The target is the bacterial ribonuclease VapC.

Target sequence: MGAERHGNDPGRHRRAGRPRRPLGEQRVTAALLDTHVLVWWLNQESRLSPGQREAIEAASPDTPLHVSDISLWEVAVLQSLGRIRLALPLREWLDKAVAPPLVRRQGISPAIATEVAALPDWFHRDPADRILVATARVLGATLLTQDRRIVEAALAPTVD

Starting minibinder sequence: SEELRQMYEELKGILFIFHAMLLADLAKDPKLKKYAEKYKDVTEENLTYETEKKMLSELENDPNVTDEDLKEAIEKHKDEDEVWKRIQDKLEQ

The two are predicted to dock like this:
Amino acid sequence: MGAERHGNDPGRHRRAGRPRRPLGEQRVTAALLDTHVLVWWLNQESRLSPGQREAIEAASPDTPLHVSDISLWEVAVLQSLGRIRLALPLREWLDKAVAPPLVRRQGISPAIATEVAALPDWFHRDPADRILVATARVLGATLLTQDRRIVEAALAPTVD
Amino acid sequence: SEELRQMYEELKGILFIFHAMLLADLAKDPKLKKYAEKYKDVTEENLTYETEKKMLSELENDPNVTDEDLKEAIEKHKDEDEVWKRIQDKLEQ
């Protein structure tokens, strides 16, 4: 991602090329974290990419990070199966993962369920991945993920 | 115990969503749509570990289940059902 181009076409600018946006009006697309990115963020792991760290650091109460209820479920399952370790008891960790105002918790709304049904049949059948992609589409959010099947599907904007 | 019961109910709701999504996939394959028909009356309210275990076992033993992505989804669903069962067992102690 690097430094974003400054520019927007706010009218009275008569530039032939692409207009620059004012700095105070930069595009900050809502970020939705996939399950592994959520875990890496909260456990302070180095596996976050530079672009993912930048997106997370750009979050604020006015433009929060989004976390799906499906990711809370996946963390609980992974921890119960011994596939991840949490530095806090599970409930305390999950409460931190969705703590307002920085994070907004996203349920599986009727709009999201409808969008899951609209995803192409060829997309990866993992229900959690389908719900995350559908959630990103309904929110107009960018999905932070390193899953190649999600990134290559190009069904939602991603930062890998 | 109240936290555990709340977790149990949340997991049940999510497992039902996974059940419905799995059946929707199966309905698209003529060789597997019988499962969507057989299990169509499962609701969130009547979902049980025993019903889900039975369905997933039938799928694992069905030679028409050849798609590796579907096999992976079935295995993941099994793992999730087992976690749900562990929680149910703790609530019944």
């Amino acid at each position: 991602m690097g430094a974003e181009r400054h520019g927007n076409d706010p009218g009275r600018h008569r530039r032939a090329g692409r207009p620059r946006r004012p700095l105070g009006e930069q595009r900050v697309t809502a970020a939705l974290l996939d399950t592994h990115v959520l875990v890496w963020w909260l456990n302070q792991e180095s596996r976050l990419s530079p672009g993912q760290r930048e997106a997370i650091e750009a979050a604020s109460p006015d433009t929060p990070l989004h976390v799906s209820d499906i990711s809370l479920w996946e963390v609980a399952v992974l921890q119960s199966l011994g596939r991840i370790r949490l530095a806090l008891p599970l409930r305390e960790w999950l409460d931190k993962a969705v703590a307002p105002p920085l994070v907004r918790r996203q349920g599986i709304s009727p709009a999201i369920a409808t969008e899951v049904a609209a995803l192409p049949d060829w997309f990866h059948r993992d229900p959690a991945d389908r719900i995350l992609v559908a959630t990103a589409r309904v929110l107009g959010a960018t999905l932070l993920t390193q899953d190649r099947r999600i990134v290559e599907a190009a069904l939602a904007p991603t930062v890998d | 115990s109240e936290e555990l019961r709340q977790m149990y109910e949340e997991l049940k709701g999510i497992l039902f969503i996974f059940h419905a999504m799995l059946l929707a996939d199966l309905a698209k394959d003529p060789k597997l749509k019988k499962y969507a028909e057989k299990y169509k009356d499962v609701t969130e309210e009547n979902l049980t570990y025993e019903t889900e275990k039975k369905m997933l076992s039938e799928l694992e033993n069905d030679p028409n289940v050849t798609d590796e992505d579907l096999k992976e989804a079935i295995e993941k669903h099994k793992d999730e059902d087992e976690v749900w069962k562990r929680i149910q067992d703790k609530l019944e102690q």

All structures and effects on binding described here come from a structure prediction model, not from laboratory measurement.

What happens when the binder's first helix carries the mutation Glu2 to Ser?

Prediction: The change is computed to be neutral. Neither side chain makes lasting contact with the target. Farther away, binder Glu80 loses its hydrogen bond to target Trp73 at no apparent cost. The starting sequence remains the working design.

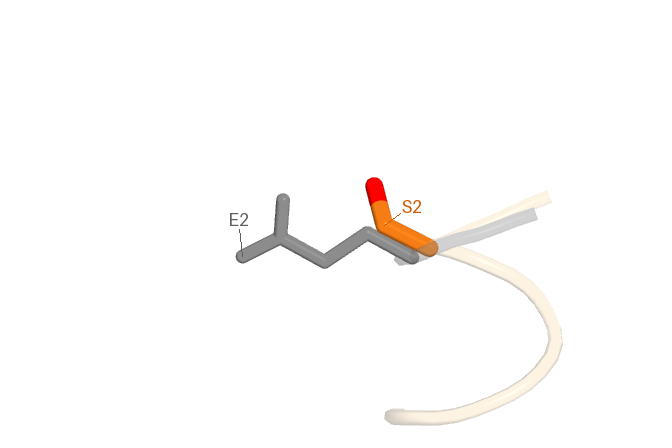
Glu2 to Ser, with the old side chain gray and the new one orange; target residues, blue in close-ups, are too distant to appear here. These views use one predicted model apiece and draw its polar contacts as dashes; the text follows the consensus of the predictions, so the two can differ.

What about Met7 to Leu, Glu10 to Arg and Leu11 to Tyr, all in helix 1?

Prediction: Predicted affinity decreases sharply, and the mutations are dropped. Met7 had rested against target Leu90, Leu11 against target Trp73, and Glu10 just within reach of target Arg105. The binder can no longer be placed reliably, so charge repulsion at position 10 and crowding at 11 are only possible explanations.

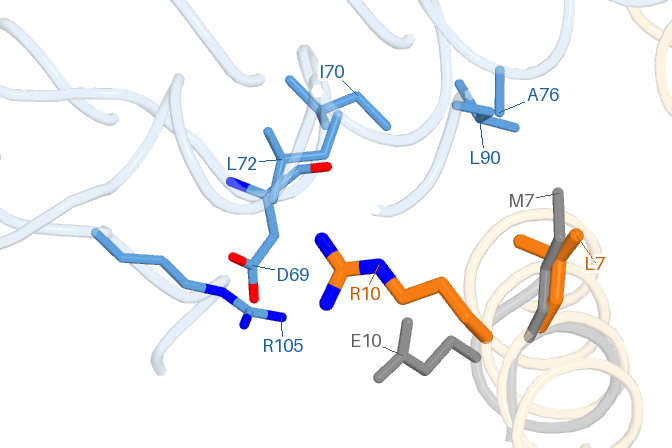
Glu10 to Arg and Met7 to Leu, laid onto the earlier pose near target Ile70, Leu90 and Arg105.

How does the binder respond to Glu3 to Val in helix 1 with Asp69 to Tyr in helix 4?

Prediction: It is predicted to bind far worse, so the working design stands. Glu3 only grazed target Arg91, but binder Asp69 hydrogen-bonded to target His124 and the Arg125 backbone and formed a salt bridge with Arg125. Replacing that small acid with a bulky ring is the likelier cause, though there is no dependable structure to inspect.

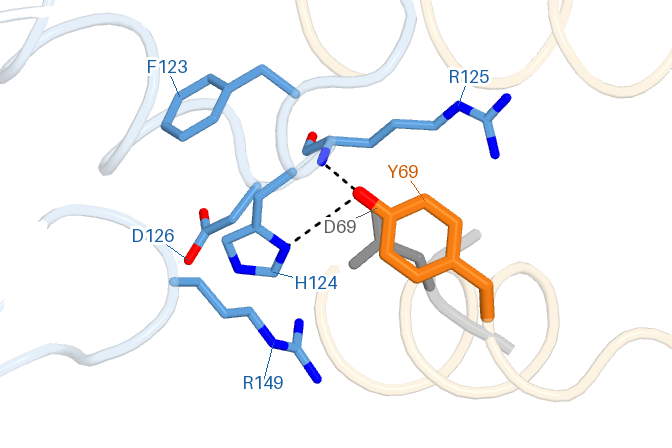
Asp69 to Tyr beside target His124, Arg125, Asp126 and Arg149.

What follows from Leu15 to Val in helix 1, plus Lys76 to Arg and Glu80 to Trp in helix 4?

Prediction: Predicted affinity increases greatly, and this becomes the working design. Glu80 had touched target Trp73 and Val77, while Trp80 also reaches Ile70 and Glu74. An aromatic ring plausibly suits this largely nonpolar patch better than an acid, although the mutations are not tested separately. Binder positions 15 and 18 lose contact with Trp73, and Arg76 gives up salt bridges to target Glu74 and Asp126 to sit near the like-charged Arg83. Elsewhere, binder Glu3 pairs with target Arg91, binder Glu10 meets target Trp73, and binder Ala73 meets target Arg125.

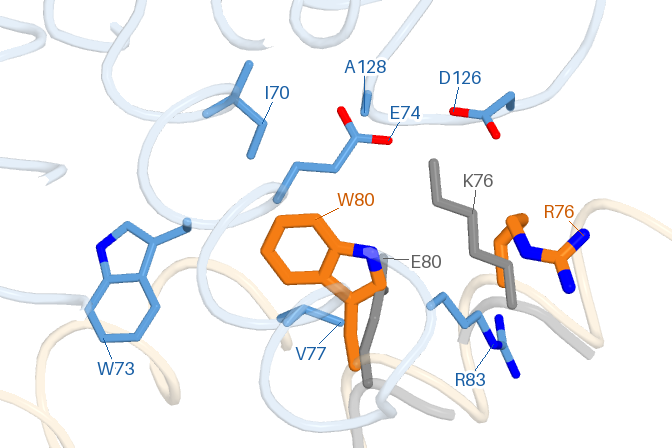
Glu80 to Trp and Lys76 to Arg among target Ile70, Trp73, Glu74, Val77, Arg83 and Asp126.

What is the effect of Leu11 to Met in helix 1, with Asp69 to Ala and Asp79 to Asn in helix 4?

Prediction: The combination is predicted to be strongly deleterious and is not kept. No trustworthy binding arrangement emerges. Ala cannot reproduce Asp69's side-chain bonds to target His124 and Arg125, and Asn lacks the charge that paired Asp79 with target Arg83. Losing these acids may remove important anchors.

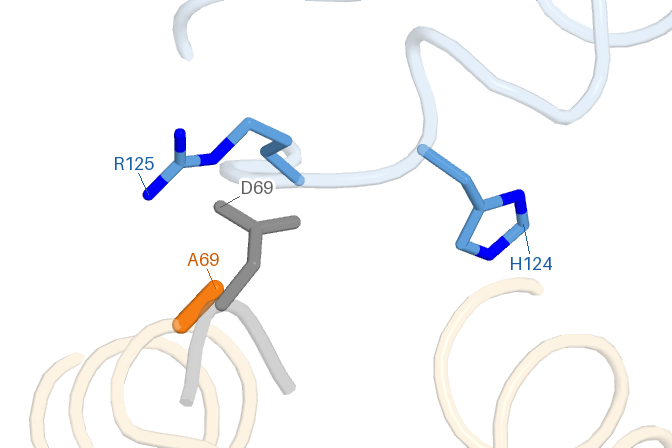
Asp69 to Ala next to target His124 and Arg125.

What do Arg5 to Lys in helix 1 and Arg76 to Lys in helix 4 do together?

Prediction: They are predicted to be beneficial, and both enter the working design. Position 5 has no stable target contact before or after. The restored Lys76 forms a salt bridge with target Asp126, whereas Arg76 lay near the positive target Arg83. Trading repulsion for attraction is a reasonable explanation, though a contribution from Lys5 cannot be excluded.

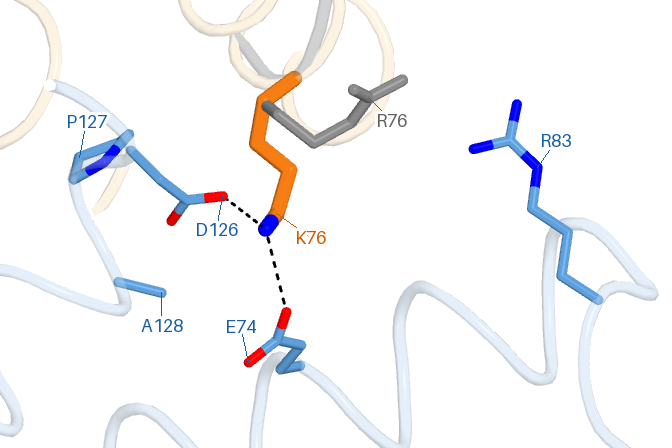
Arg76 to Lys with target Glu74, Arg83, Asp126 and Pro127.

How does a design with Phe18 to Trp and Asp25 to Ser in helix 1, and Ala73 to Leu in helix 4, fare?

Prediction: Its predicted affinity is much lower, and it is discarded. Trp18 keeps target Pro127 but loses Ile70, Leu73 touches Pro127 instead of Arg125, and Ser25 hydrogen-bonds to Arg125 where Asp had simply packed. Binder Met21 also loses target Ile131, and binder Asp69 loses part of its hold on His124 and Arg125. The larger side chains may disturb the fit of their neighbours.

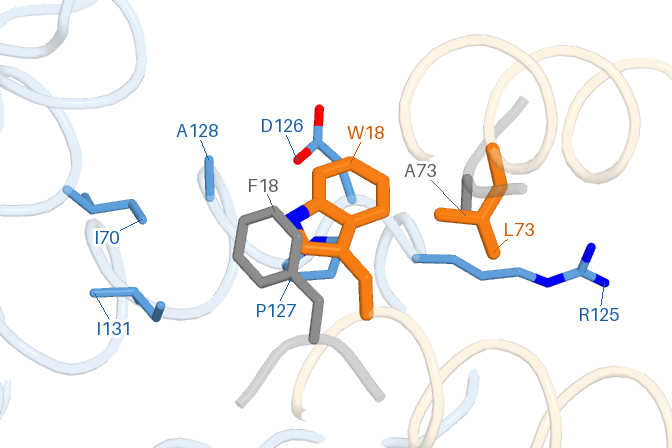
Phe18 to Trp and Ala73 to Leu around target Ile70, Arg125, Pro127 and Ile131.

What comes of Ile14 to Met and Asp25 to Gln in helix 1, alongside Val83 to Leu in helix 4?

Prediction: The set is computed to be highly unfavorable and is left behind. On the target, Ile14 had contacted Trp73, Asp25 had contacted Arg125, and Val83 had nestled among Val77, Ser80 and Leu81. Each replacement is longer and might overfill its site, but the modelled complex is too uncertain to tell.

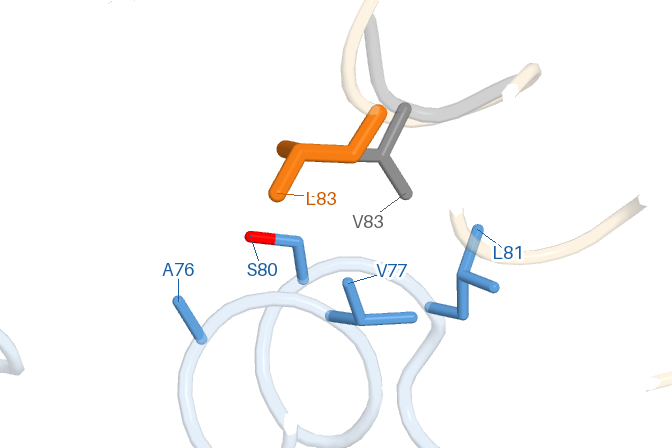
Val83 to Leu near target Ala76, Val77, Ser80 and Leu81.

What does Asp79 to Phe in helix 4 do on its own?

Prediction: Predicted affinity decreases steeply, so Asp79 stays. The acid lay against target Leu81 and formed a salt bridge with Arg83, while the Phe design has no well-defined placement. A ring might seem a good partner for leucine, but this position appears to need negative charge, small size or both.

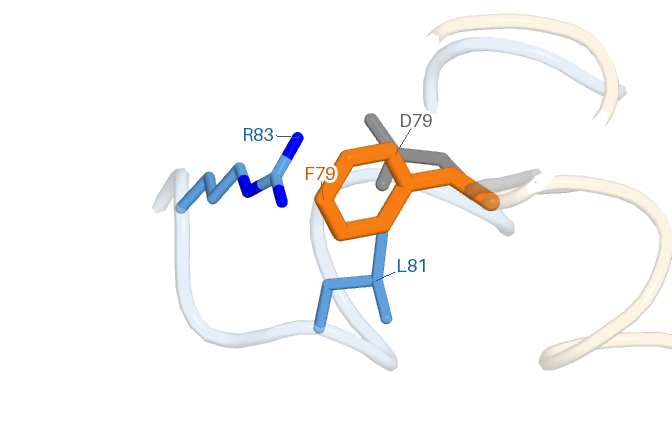
Asp79 to Phe, laid onto the earlier pose beside target Leu81 and Arg83.

What happens with Leu11 to Ser in helix 1 and Lys76 to His in helix 4?

Prediction: This design is predicted to bind much worse and is not adopted. Ser11 still touches target Trp73 but offers little nonpolar surface. His76, likely uncharged, makes a hydrogen bond to target Asp126 in place of lysine's salt bridge. Either change could account for the loss.

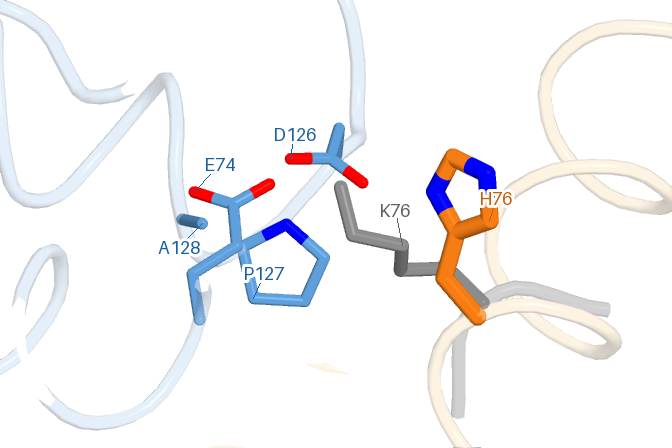
Lys76 to His with target Glu74, Asp126, Pro127 and Ala128.

What about Leu11 to Met in helix 1, Asp67 to Tyr in the loop before helix 4, and Glu72 to Met within helix 4?

Prediction: Predicted affinity is lower, leaving the working design unchanged. Met11 preserves the contact with target Trp73, and binder Lys76 gains one with target Pro127. However, Tyr67 leans on target Arg125 without the former salt bridge, and Met72 only brushes target Arg149, the charge partner of Glu72. The packing apparently fails to repay the lost ion pairs.

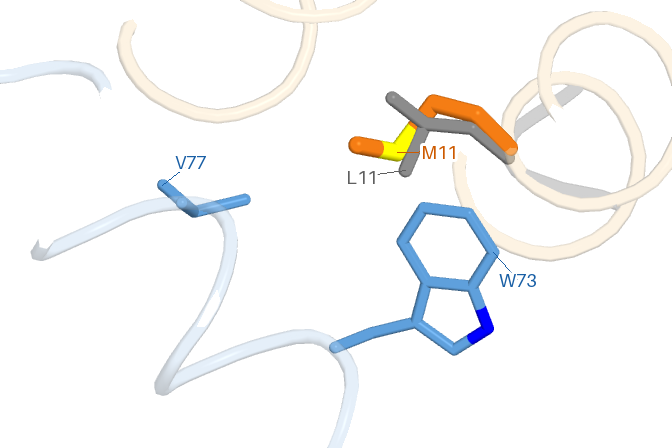
Leu11 to Met beside target Trp73 and Val77.

How do Leu70 to Arg and Val83 to Trp, both in helix 4, affect the binder?

Prediction: The pair is predicted to be severely deleterious, and neither is retained. Binder position 70 still lies against target Arg125, but now puts one positive charge beside another. Trp83 contacts target Val77 and Ser80 while losing Leu81. Repulsion and a poor fit for the large ring probably both contribute.

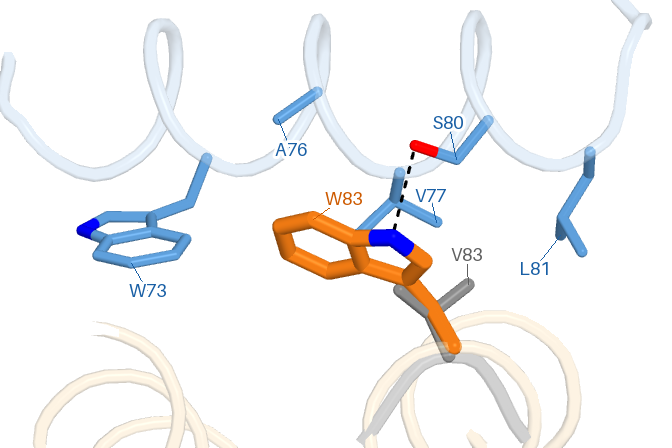
Val83 to Trp among target Trp73, Val77, Ser80 and Leu81.

What is the result of the single mutation Trp80 to Phe in helix 4?

Prediction: The design is predicted to bind better and becomes the working design. Phe80 covers the same target residues as Trp did: Ile70, Trp73, Glu74 and Val77. Binder Lys76 gains contact with target Pro127, although binder Asp69 loses its salt bridge to target Arg125. Here the gain belongs to one mutation, and it suggests that the smaller ring fits this patch more comfortably.

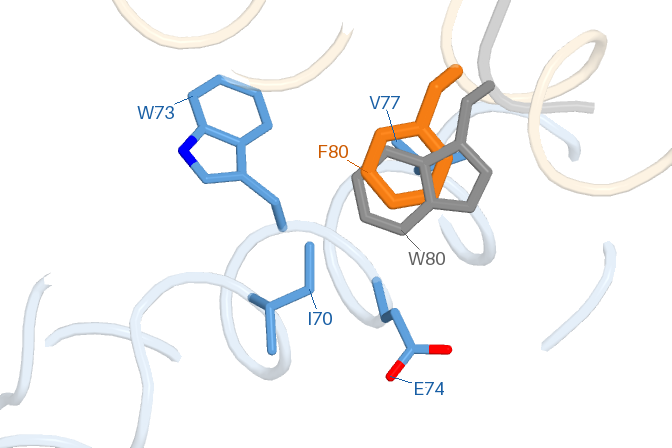
Trp80 to Phe against target Ile70, Trp73, Glu74 and Val77.

How does Leu11 to Gln in helix 1 fare alone?

Prediction: It is computed to be very unfavorable, and Leu11 remains. Gln still reaches target Trp73, but binder Phe80 loses target Ile70 and binder Val83 loses target Ser80. As the earlier Ser also suggested, touching Trp73 seems insufficient: a nonpolar side chain here may help seat the surrounding interface.

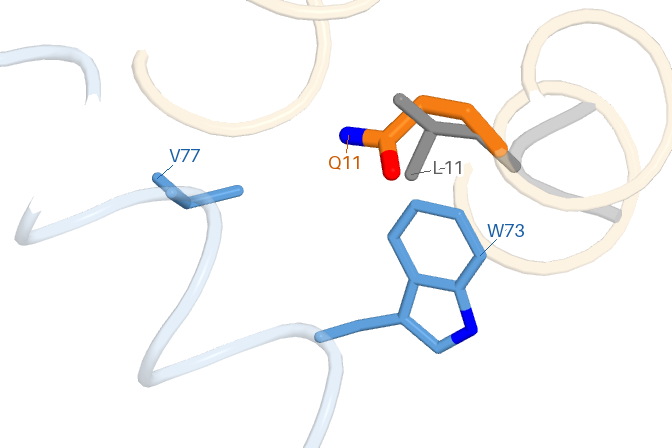
Leu11 to Gln near target Trp73 and Val77.

What follows from Glu10 to Ala in helix 1, with Asp69 to Asn and Lys76 to Arg in helix 4?

Prediction: Predicted affinity is far lower, and the design is set aside. Ala10 maintains contact with target Trp73, and Arg76 keeps the salt bridges that Lys76 now makes to target Glu74 and Asp126. Asn69 still touches target Arg125 but loses the hydrogen bonds to its backbone and to His124. That points to position 69, without isolating it.

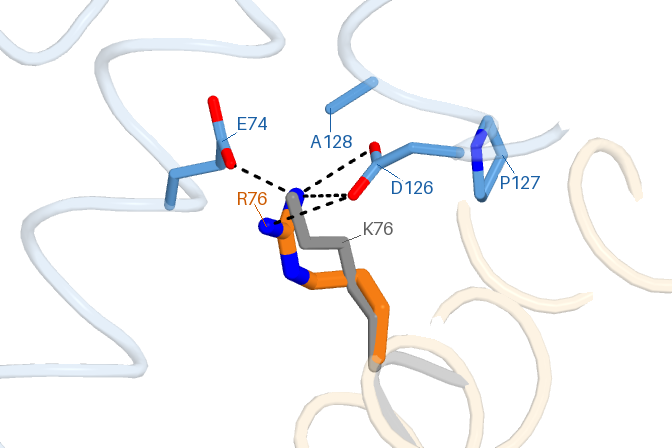
Lys76 to Arg beside target Glu74, Asp126, Pro127 and Ala128.

What does Asp67 to Val do in the loop before helix 4?

Prediction: The mutation is predicted to be neutral and is not carried forward. Val gives up the salt bridge to target Arg125 and scarcely reaches it. Binder Asp69 regains its own bridge to Arg125 while losing its hydrogen bond to target His124, and binder Glu10 pairs with target Arg105. These new pairs may offset the losses.

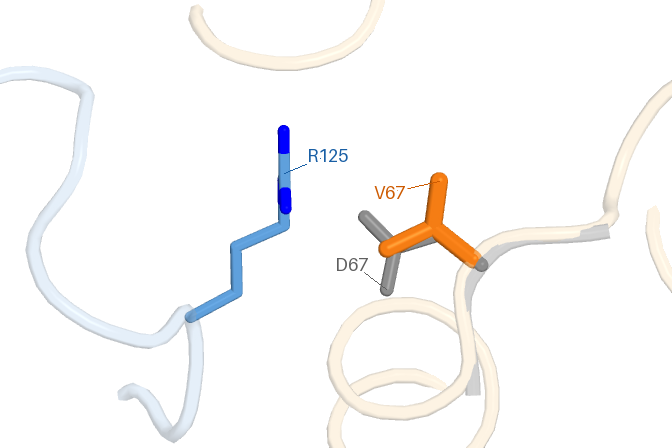
Asp67 to Val next to target Arg125.

What happens when Lys28 to Thr in helix 1 accompanies Lys76 to Asp in helix 4?

Prediction: A large decrease in predicted affinity follows, so both lysines stay. Thr28 loses the salt bridge to target Asp121. Asp76 faces target Glu74 and Asp126 with their own charge, probably turning attraction into repulsion, and binder Glu72 also ends up near Asp126. Binder Asp69 pairs with target Arg149 but releases the Arg125 backbone.

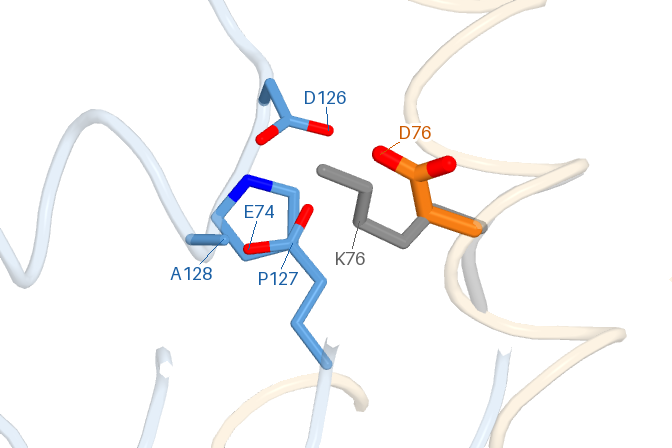
Lys76 to Asp with target Glu74, Asp126, Pro127 and Ala128.

What is the effect of Glu10 to Leu in helix 1 with Asp79 to Glu in helix 4?

Prediction: The design is predicted to bind far worse and is not kept. Leu10 still contacts target Trp73, and Glu79 retains both target Leu81 and the salt bridge to Arg83. Binder Lys76 loses its packing against target Asp126, but the contacts do not explain so large a drop.

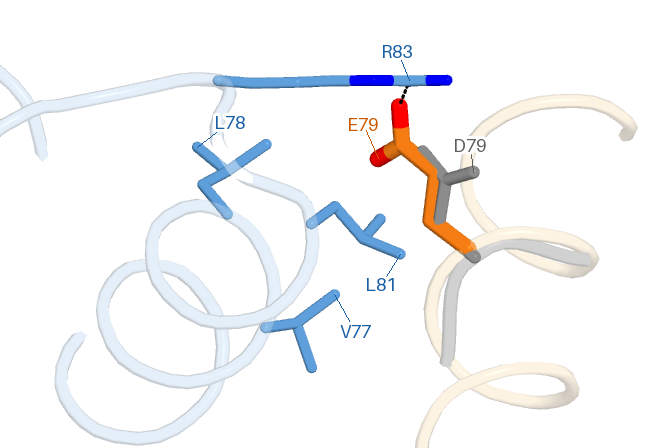
Asp79 to Glu among target Val77, Leu78, Leu81 and Arg83.

The best design overall differs from the start by Arg5 to Lys, Leu15 to Val and Glu80 to Phe. Its predicted affinity is much higher than the starting binder's, and its interface is modelled with confidence.

Final sequence: SEELKQMYEELKGIVFIFHAMLLADLAKDPKLKKYAEKYKDVTEENLTYETEKKMLSELENDPNVTDEDLKEAIEKHKDFDEVWKRIQDKLEQ

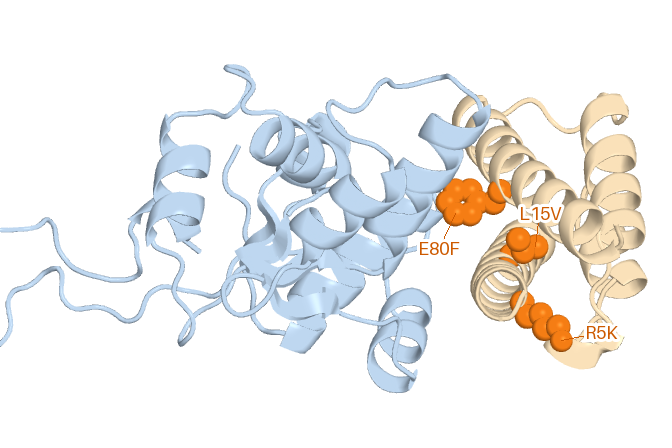
The final complex, with the target pale blue, the binder pale orange and side chains that differ from the start as orange spheres.

The predictions favor a binder that covers the target's Ile70, Trp73 and Val77 with nonpolar side chains. Phe is the best residue tried at binder position 80, and Leu is preferred over a polar residue at 11. Binder Ile14, Ile17, Phe18, Met21 and Val83 extend the packing. Designs that enlarge positions 14, 18, 73 or 83 fare poorly, though always with other mutations present.

Around that core, the predictions favor complementary polar groups: binder Asp69 for target His124 and Arg125, Lys76 for target Glu74 and Asp126, and Asp79 for target Arg83. Binder Lys28 and Glu72 may help through their salt bridges, while Asp67 appears replaceable. The changes to avoid are polar residues at binder position 11, replacement of Asp69 or Asp79, and like charges facing the target, such as Arg at binder position 70 or Asp at 76.